Substitutions in an antibody Fv designed against HybG

The starting design is an antibody Fv modelled against the hydrogenase expression factor HybG from Clostridium. It sits mainly on the target's strands and adjoining loops, which it contacts through CDR-H2, CDR-H3, CDR-L1 and CDR-L3.

Target sequence: MCLAVPGEVLKISDCRGVVKVGNLKREVFMHLVPEVKIGQYVLIHAGCAIEIIDEKAAKETLEILRKLSDD

Starting design: VH: QVQLKESGPGLVAPSQSLSITCTVSGFSLTDSGVHWVRQPPGKGLEWLGVIYAFDITVYNSALMSRVSISKDNSKSQVFLKMKSLQTDDTAMYYCAREYYDFWLFDSGIDYWGQGTSVTVSS VL: QAVVTQESALTTSPGETVTLTCRSSTGDEDDLYTRNWVQEKPDHLFTGLIGGTSNRLPGVPARFSGSLIGDKAALTITGAQTEDEAIYFCALSSLSFRVFGGGTKLTVL

Co-folded model of the target and the binder:
């Protein structure tokens, strides 16, 4: 299963960026979303942003992931 | 079951080029990246670069003019090419698997090949 | 330019808890980078121990743990064993680079 995690874009430089995921900041490749802007939310898979999503979709995705992490 | 194995020329003359092949098994190059790292005799580790599953390559900035990394997903092979070798390029050369942890949103290097010795000597 | 500093050598005894340290000079971006740990045993046998800063990689014994406080990362071995005698490398890591420290030779006597 290909899982993706939402994050808020804090910085962009060329095809790379920094995103916030919860309280963590992580470097992310932006090659697949070249139109991304600071403040948008992206889905991240294995260090690469794969899709731009809105804030509501990001919150819904986080809820799903929290359910998957509960055992 | 995850294995990586380097195969290289052993001996290279100064100013010549180096080609090393990393053959992987137990995982797909479409799912995981592969790093290249070298260790000169009696010294520490130097990271050379990485090729990620998405075909993104990143190089050590000190070496990027001389290093090229590519792969063939269907053959499960990753290639290191390095030009203009000098005697201080003598080292063990390793390929190693990128491990990405979904829940921590970060990665590591978990499985290493056994390395291949490269000597640069006239 | 990042510099990663480790103790050159440490000595411990079987059953003791030992802490290896790793300091980097990333400044205000310390939370952006992680500190990976790699073990080298004789005949160039390399094994990843810690991914991220604290994530024990698959197959790594539970006695190994990683942490980061400020600019100082630590690899702690709780209950060292004689087979833990090795060289331990710390790497400052992100998706775009790896910088290794000089390695710590751990002797278990």
């Amino acid at each position: 299963m290909c899982l993706a995690v939402p994050g808020e874009v804090l910085k962009i430089s060329d095809c790379r960026g920094v995103v916030k995921v919860g309280n963590l900041k992580r470097e992310v490749f932006m090659h697949l979303v070249p139109e991304v802007k600071i403040g948008q939310y992206v889905l991240i898979h294995a260090g690469c942003a794969i899709e731009i999503i809105d804030e509501k979709a990001a919150k819904e995705t986080l809820e799903i992931l929290r359910k998957l992490s509960d055992d | 079951q995850v294995q990586l194995k380097e195969s290289g020329p052993g001996l290279v003359a100064p100013s010549q080029s180096l080609s090393i092949t990393c053959t992987v098994s137990g995982f797909s190059l479409t799912d995981s990246g592969v790093h290249w790292v070298r260790q000169p005799p009696g010294k520490g580790l130097e990271w050379l670069g990485v090729i990620y599953a998405f075909d993104i390559t990143v190089y050590n900035s000190a070496l990027m003019s001389r290093v090229s990394i590519s792969k063939d997903n269907s053959k499960s092979q990753v290639f290191l090419k390095m030009k203009s070798l000098q005697t201080d390029d003598t080292a063990m050369y390793y390929c190693a698997r990128e491990y990405y942890d979904f829940w921590l949103f970060d990665s590591g290097i978990d499985y290493w090949g056994q390395g291949t010795s490269v000597t640069v000597s006239s | 330019q990042a510099v990663v500093t480790q103790e050159s050598a440490l000595t411990t005894s079987p059953g003791e808890t030992v802490t290896l340290t790793c300091r980097s000079s990333t400044g205000d971006e310390d939370d952006l980078y992680t500190r990976n740990w790699v073990q080298e045993k004789p005949d160039h046998l390399f094994t990843g121990l810690i991914g991220g800063t604290s994530n024990r990689l698959p197959g790594v014994p539970a006695r190994f743990s990683g942490s980061l406080i400020g600019d100082k990362a630590a690899l702690t071995i709780t209950g060292a064993q004689t087979e833990d005698e090795a060289i331990y490398f710390c790497a400052l890591s992100s998706l775009s680079f790896r910088v290794f420290g000089g390695g710590t030779k751990l002797t278990v006597l």

Binder residues carry the prefix H: (heavy chain) or L: (light chain), and target residues have none. Numbering is sequential along each chain and follows no antibody scheme. None of these binders has been made or assayed, and all structures and binding effects are predictions.

In CDR-H2, H:Tyr52, H:Ile56 and H:Val58 gather around Phe29. In CDR-H3, H:Phe102 lies against Leu3, Ala4, Val5 and Leu65, H:Phe105 meets Val21 and Arg26, and H:Asp106 forms a salt bridge with Arg26. L:Ser94, L:Leu95 and L:Ser96 hydrogen-bond to Glu27. Each candidate is built on and compared with the template, the best design up to that point.

(1) H:Ala53Val leaves predicted binding about the same. Alanine has no persistent target contact, and valine only grazes His45 and Ala46, while H:Tyr100 loses its packing against Gly47. The starting design remains the template.

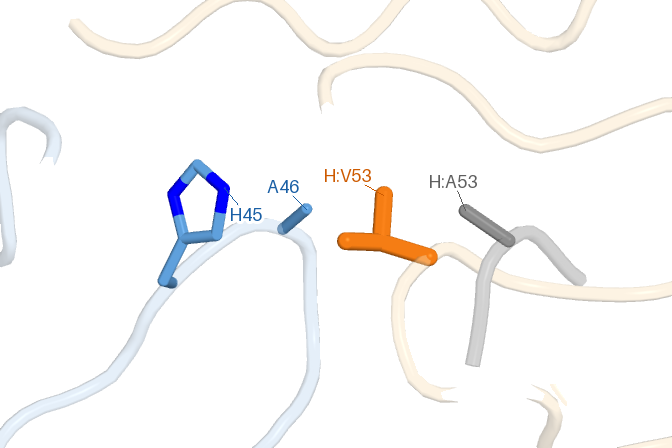
H:Ala53Val is shown with the old side chain in gray, the new one in orange, and target residues His45 and Ala46 in blue. Throughout, dashed lines are the polar contacts of just the one model drawn; the discussion ignores those that don't recur across predictions.

(2) H:Gly108Ser is predicted to stabilize the complex and enters the template. Neither residue at this CDR-H3 position holds a contact with the target. Elsewhere, H:Tyr100 gains a hydrogen bond to the Gly47 backbone, H:Trp103 leaves Leu68, and the salt bridge between H:Asp106 and Arg26 is lost. Serine is less flexible than glycine and may alter the loop's shape, but the contacts do not establish a cause.

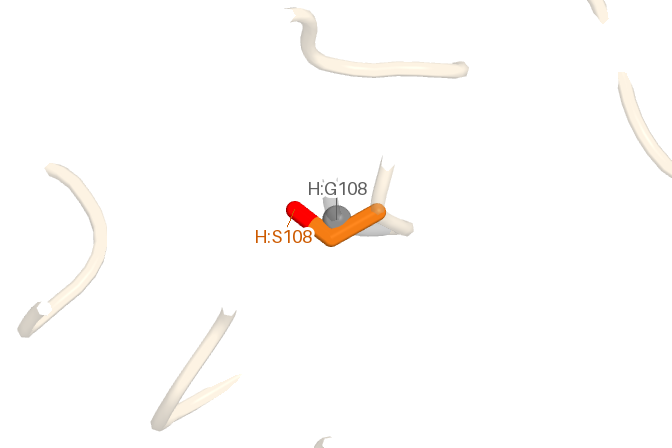
H:Gly108Ser is shown with no target residue near enough to draw.

(3) H:Asp106Leu performs on a par with the template in silico and is not retained. The aspartate now has no lasting partner, whereas leucine rests against Arg26. That gain may be offset by the loss of two backbone hydrogen bonds, from H:Phe105 to Arg26 and from L:Ser96 to Glu27.

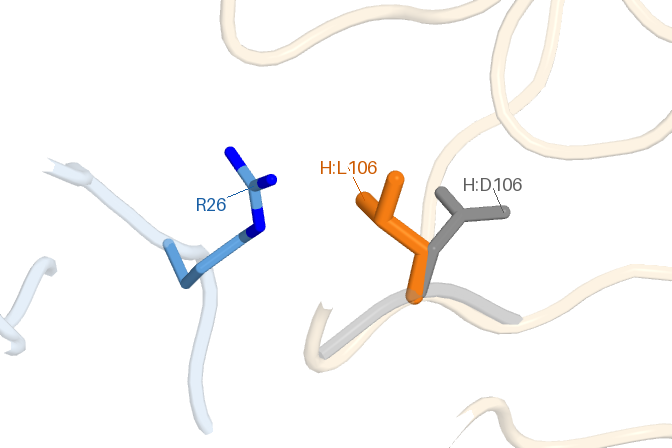
H:Asp106Leu is shown beside Arg26.

(4) L:Asp31Gln is neutral in the calculation, and the template stands. Both residues only brush Lys25 and Arg26 from CDR-L1, so the negative charge appears to contribute little despite these basic neighbors.

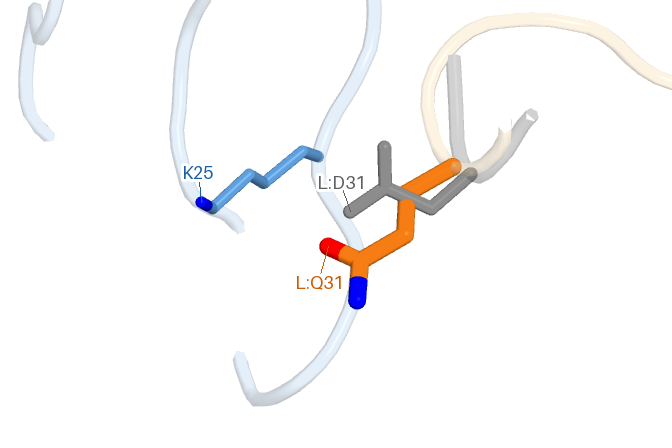
L:Asp31Gln is shown with Lys25.

(5) H:Leu104Tyr makes no clear difference to the modelled interaction and is set aside. Both residues form a backbone hydrogen bond to Arg26, an interaction that need not depend on the side chain. The neighboring H:Trp103 regains Leu68 without evident benefit.

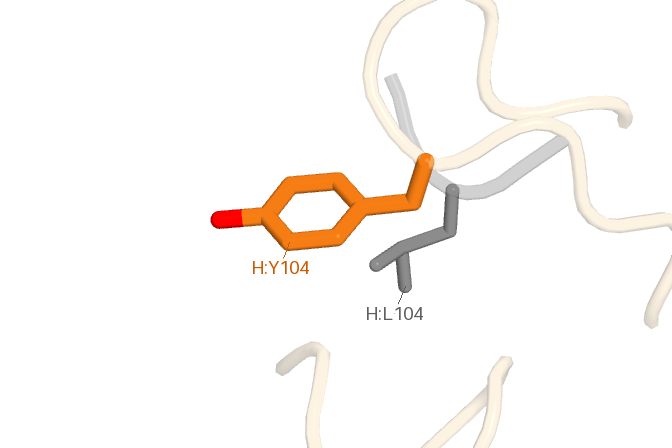
H:Leu104Tyr is shown with no target residue within drawing range.

(6) H:Phe105Leu outperforms the template in silico and is carried forward. Phenylalanine contacts Val5, Val21, Leu24 and Arg26. Leucine exchanges Leu24 for Ile44 and keeps the rest, including the backbone hydrogen bond to Arg26, while L:Leu95 gains a contact with Val28. A smaller, branched side chain probably fits this largely aliphatic patch of strand residues better than a flat ring does.

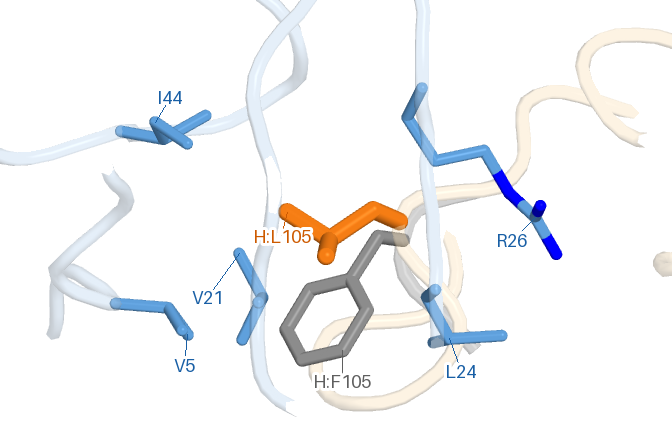
H:Phe105Leu is shown among Val5, Val21, Leu24, Arg26 and Ile44.

(7) H:Tyr52Phe leaves computed stability essentially unchanged and is not adopted. Either ring lies against Phe29, which suggests that the hydroxyl is dispensable. Elsewhere, L:Leu95 loses its backbone hydrogen bond to Glu27.

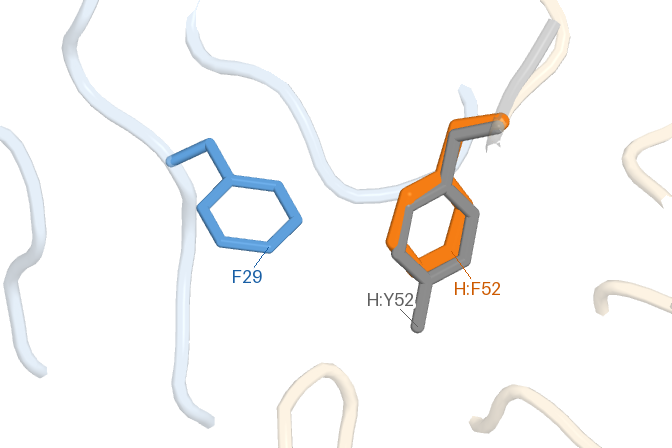
H:Tyr52Phe is shown next to Phe29.

(8) H:Leu105Tyr is predicted to destabilize the complex, so leucine stays. Tyrosine keeps neither the packing against Val5, Val21, Arg26 and Ile44 nor the backbone hydrogen bond to Arg26. Because phenylalanine can occupy this site, the ring alone is unlikely to be responsible. The hydroxyl probably adds length and polarity that the patch cannot accommodate.

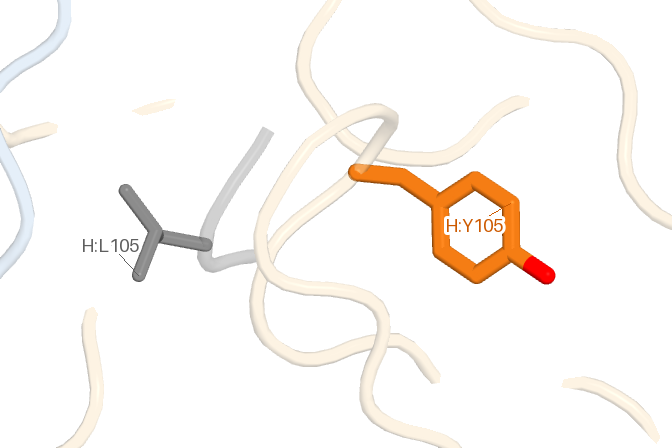
H:Leu105Tyr is shown with the old binder superimposed on the new pose and no target residue close enough to draw.

(9) L:Ser96Thr roughly matches the template in the calculation, and serine is kept. Serine hydrogen-bonds to Arg16 and Glu27 and also makes a backbone hydrogen bond to Glu27. Threonine preserves both bonds to Glu27 and adds packing against Arg16, Glu27 and Phe29. It gives up the bond to Arg16, however, and L:Leu95 loses Val28, so the changes may cancel.

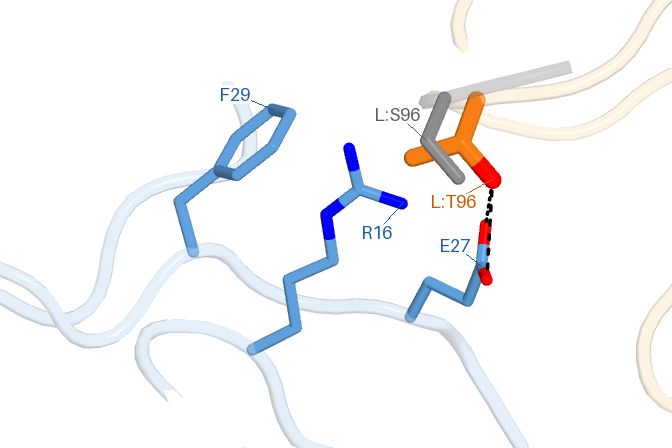
L:Ser96Thr is shown with Arg16, Glu27 and Phe29.

(10) With L:Ser96Asp, the modelled interaction gets weaker, and the candidate is dropped. Aspartate forms a salt bridge with Arg16 but loses the serine's hydrogen bonds to Glu27 and places a negative charge beside that carboxylate. L:Leu95 also loses Gly47. The repulsion and lost bonds plausibly outweigh the new ion pair.

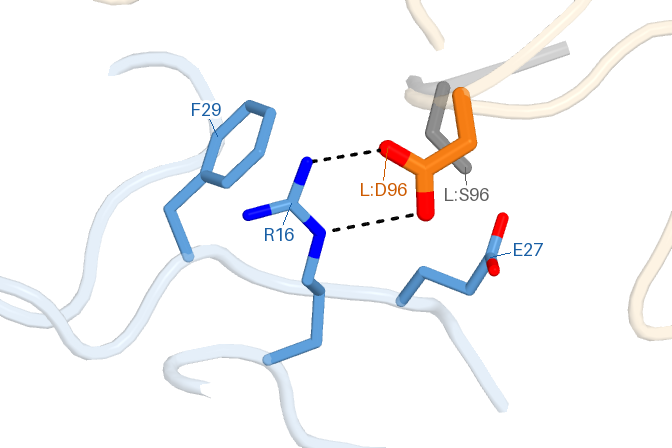
L:Ser96Asp is shown alongside Arg16, Glu27 and Phe29.

(11) H:Ile56Thr has little effect on predicted binding and is not kept. Isoleucine touches Phe29 and His31, whereas the smaller threonine reaches only Phe29. H:Phe54 picks up His31, perhaps compensating, and L:Leu95 loses Val28.

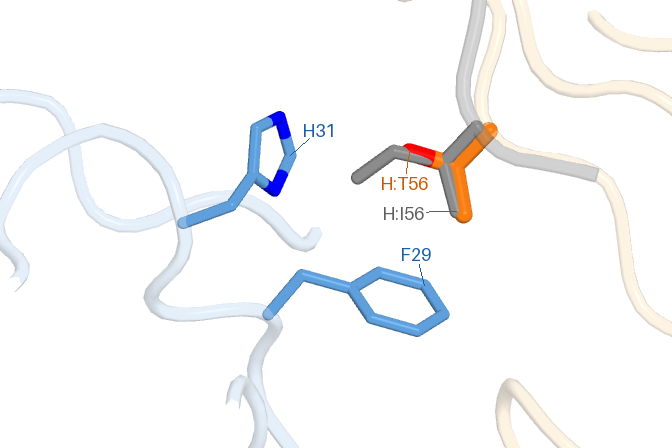
H:Ile56Thr is shown with Phe29 and His31.

(12) H:Leu104Met is neither favored nor disfavored by the calculation, and the template is unchanged. Methionine makes the same backbone hydrogen bond to Arg26 as leucine and tyrosine, consistent with a position that contributes through its main chain.

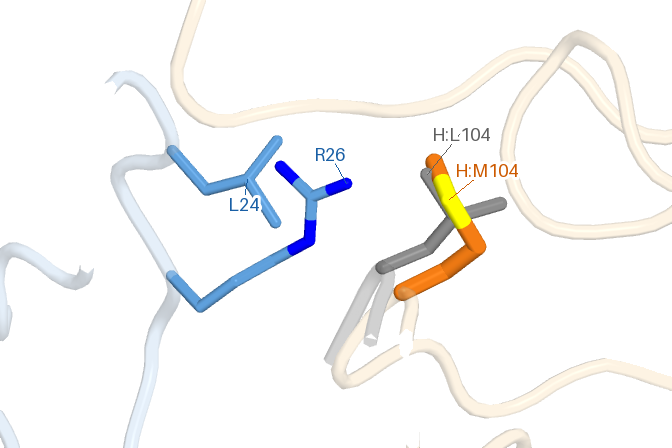
H:Leu104Met is shown near Leu24 and Arg26.

(13) H:Tyr52Trp underperforms in silico and is discarded. Tryptophan contacts Phe29 as tyrosine does, while H:Phe54 gains His45 and L:Asp31 gains Lys25, so the contacts do not explain the result. The larger indole may be harder to fit among the CDR-H2 residues around Phe29.

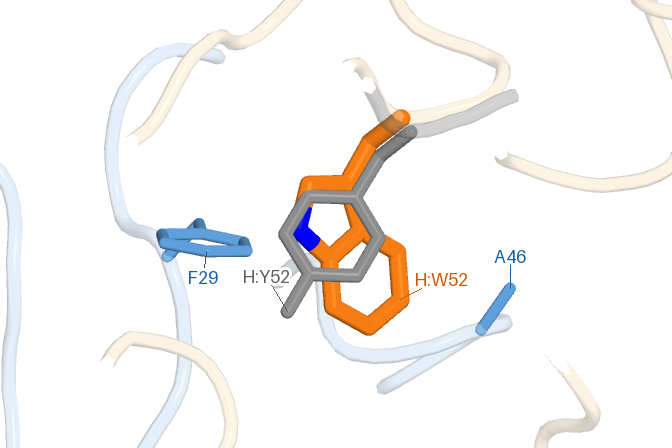
H:Tyr52Trp is shown with Phe29 and Ala46.

(14) H:Ile56Leu leaves the modelled interaction about as strong as before, and isoleucine remains. Like threonine, leucine keeps Phe29 and loses His31, suggesting that this position need not reach the histidine.

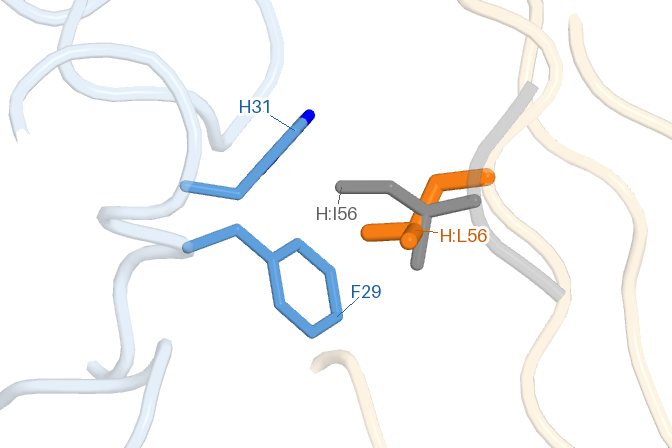
H:Ile56Leu is shown beside Phe29 and His31.

(15) H:Tyr52Met comes out about level with the template in silico and is not carried forward. Methionine retains Phe29 and adds Gly47, and H:Phe54 gains the target's Leu32, His45 and Ile50. Against this, H:Leu105 loses its backbone hydrogen bond to Arg26. A flexible nonpolar chain can apparently replace the ring, although the extra packing brings no net predicted gain.

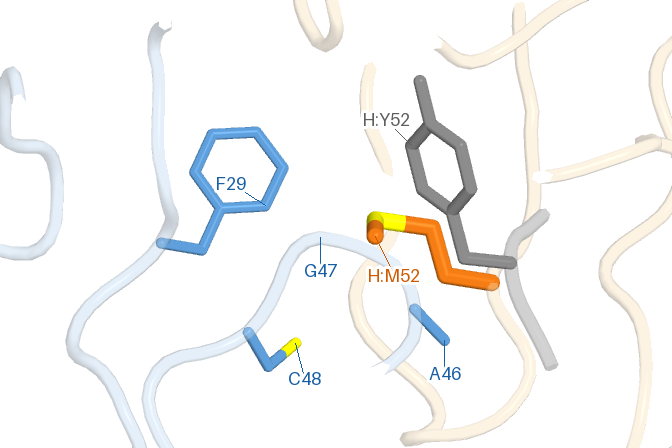
H:Tyr52Met is shown with Phe29, Ala46, Gly47 and Cys48.

(16) H:Val58Gln produces no appreciable change in computed stability, so valine is retained. Both residues lie against Phe29. Glutamine's methylene groups may supply the nonpolar surface that valine provides.

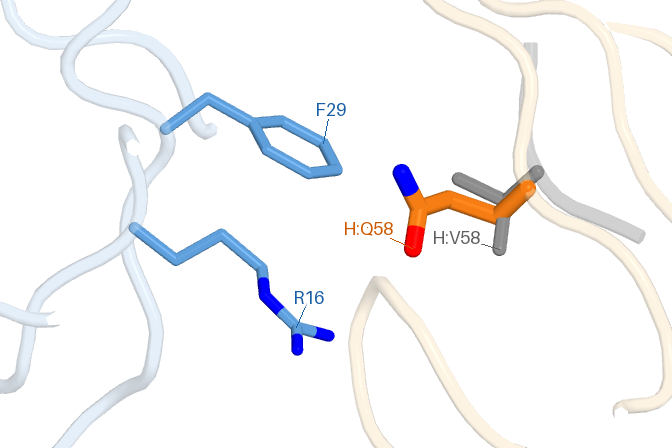
H:Val58Gln is shown with Arg16 and Phe29.

(17) L:Thr34Gln is predicted to be neutral and is not adopted. Both side chains make only glancing contact with Arg26, so the longer one finds no new partner from this CDR-L1 position. L:Leu95 loses Val28 at no apparent cost.

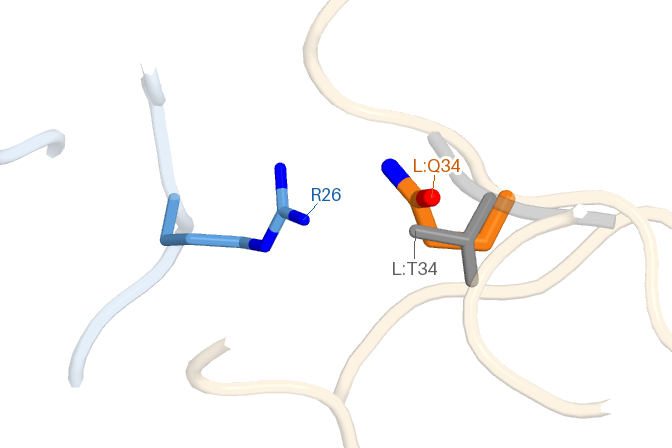
L:Thr34Gln is shown near Arg26.

The best design overall is candidate 6, which carries H:Gly108Ser + H:Phe105Leu. The calculation favors it over the starting design, and its interface is predicted with moderate confidence.

Final design: VH: QVQLKESGPGLVAPSQSLSITCTVSGFSLTDSGVHWVRQPPGKGLEWLGVIYAFDITVYNSALMSRVSISKDNSKSQVFLKMKSLQTDDTAMYYCAREYYDFWLLDSSIDYWGQGTSVTVSS VL: QAVVTQESALTTSPGETVTLTCRSSTGDEDDLYTRNWVQEKPDHLFTGLIGGTSNRLPGVPARFSGSLIGDKAALTITGAQTEDEAIYFCALSSLSFRVFGGGTKLTVL

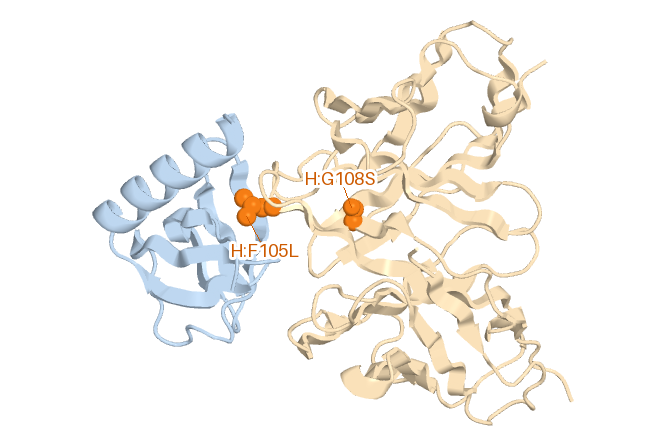
The final complex is shown with the target in pale blue, the binder in pale orange, and the side chains introduced by H:Gly108Ser + H:Phe105Leu as orange spheres.

Against this target, the predictions favor a medium-sized aliphatic side chain at H:105, facing Val5, Val21, Arg26 and Ile44. Leucine does better there than phenylalanine, and tyrosine is best avoided. They also favor serine over glycine at H:108, probably through an indirect effect on the loop. At L:96 they favor a small, neutral hydroxyl residue, serine or threonine, that can hydrogen-bond to Glu27, and they disfavor aspartate even though Arg16 is within reach. Against Phe29, H:52 accepts tyrosine, phenylalanine or methionine, while the bulkier tryptophan is disfavored.

The modelled interface also rests on nonpolar packing by H:Phe54, H:Tyr100, H:Phe102, H:Trp103, L:Leu32 and L:Leu95, and on the hydrogen bond from L:Ser94 to Glu27, although no candidate varies these residues. Positions H:53, H:56, H:58, H:104, H:106, L:31 and L:34 tolerate the substitutions tried without predicted benefit. Overall, the predictions appear to reward matching the size and polarity of each site more than simply adding contacts.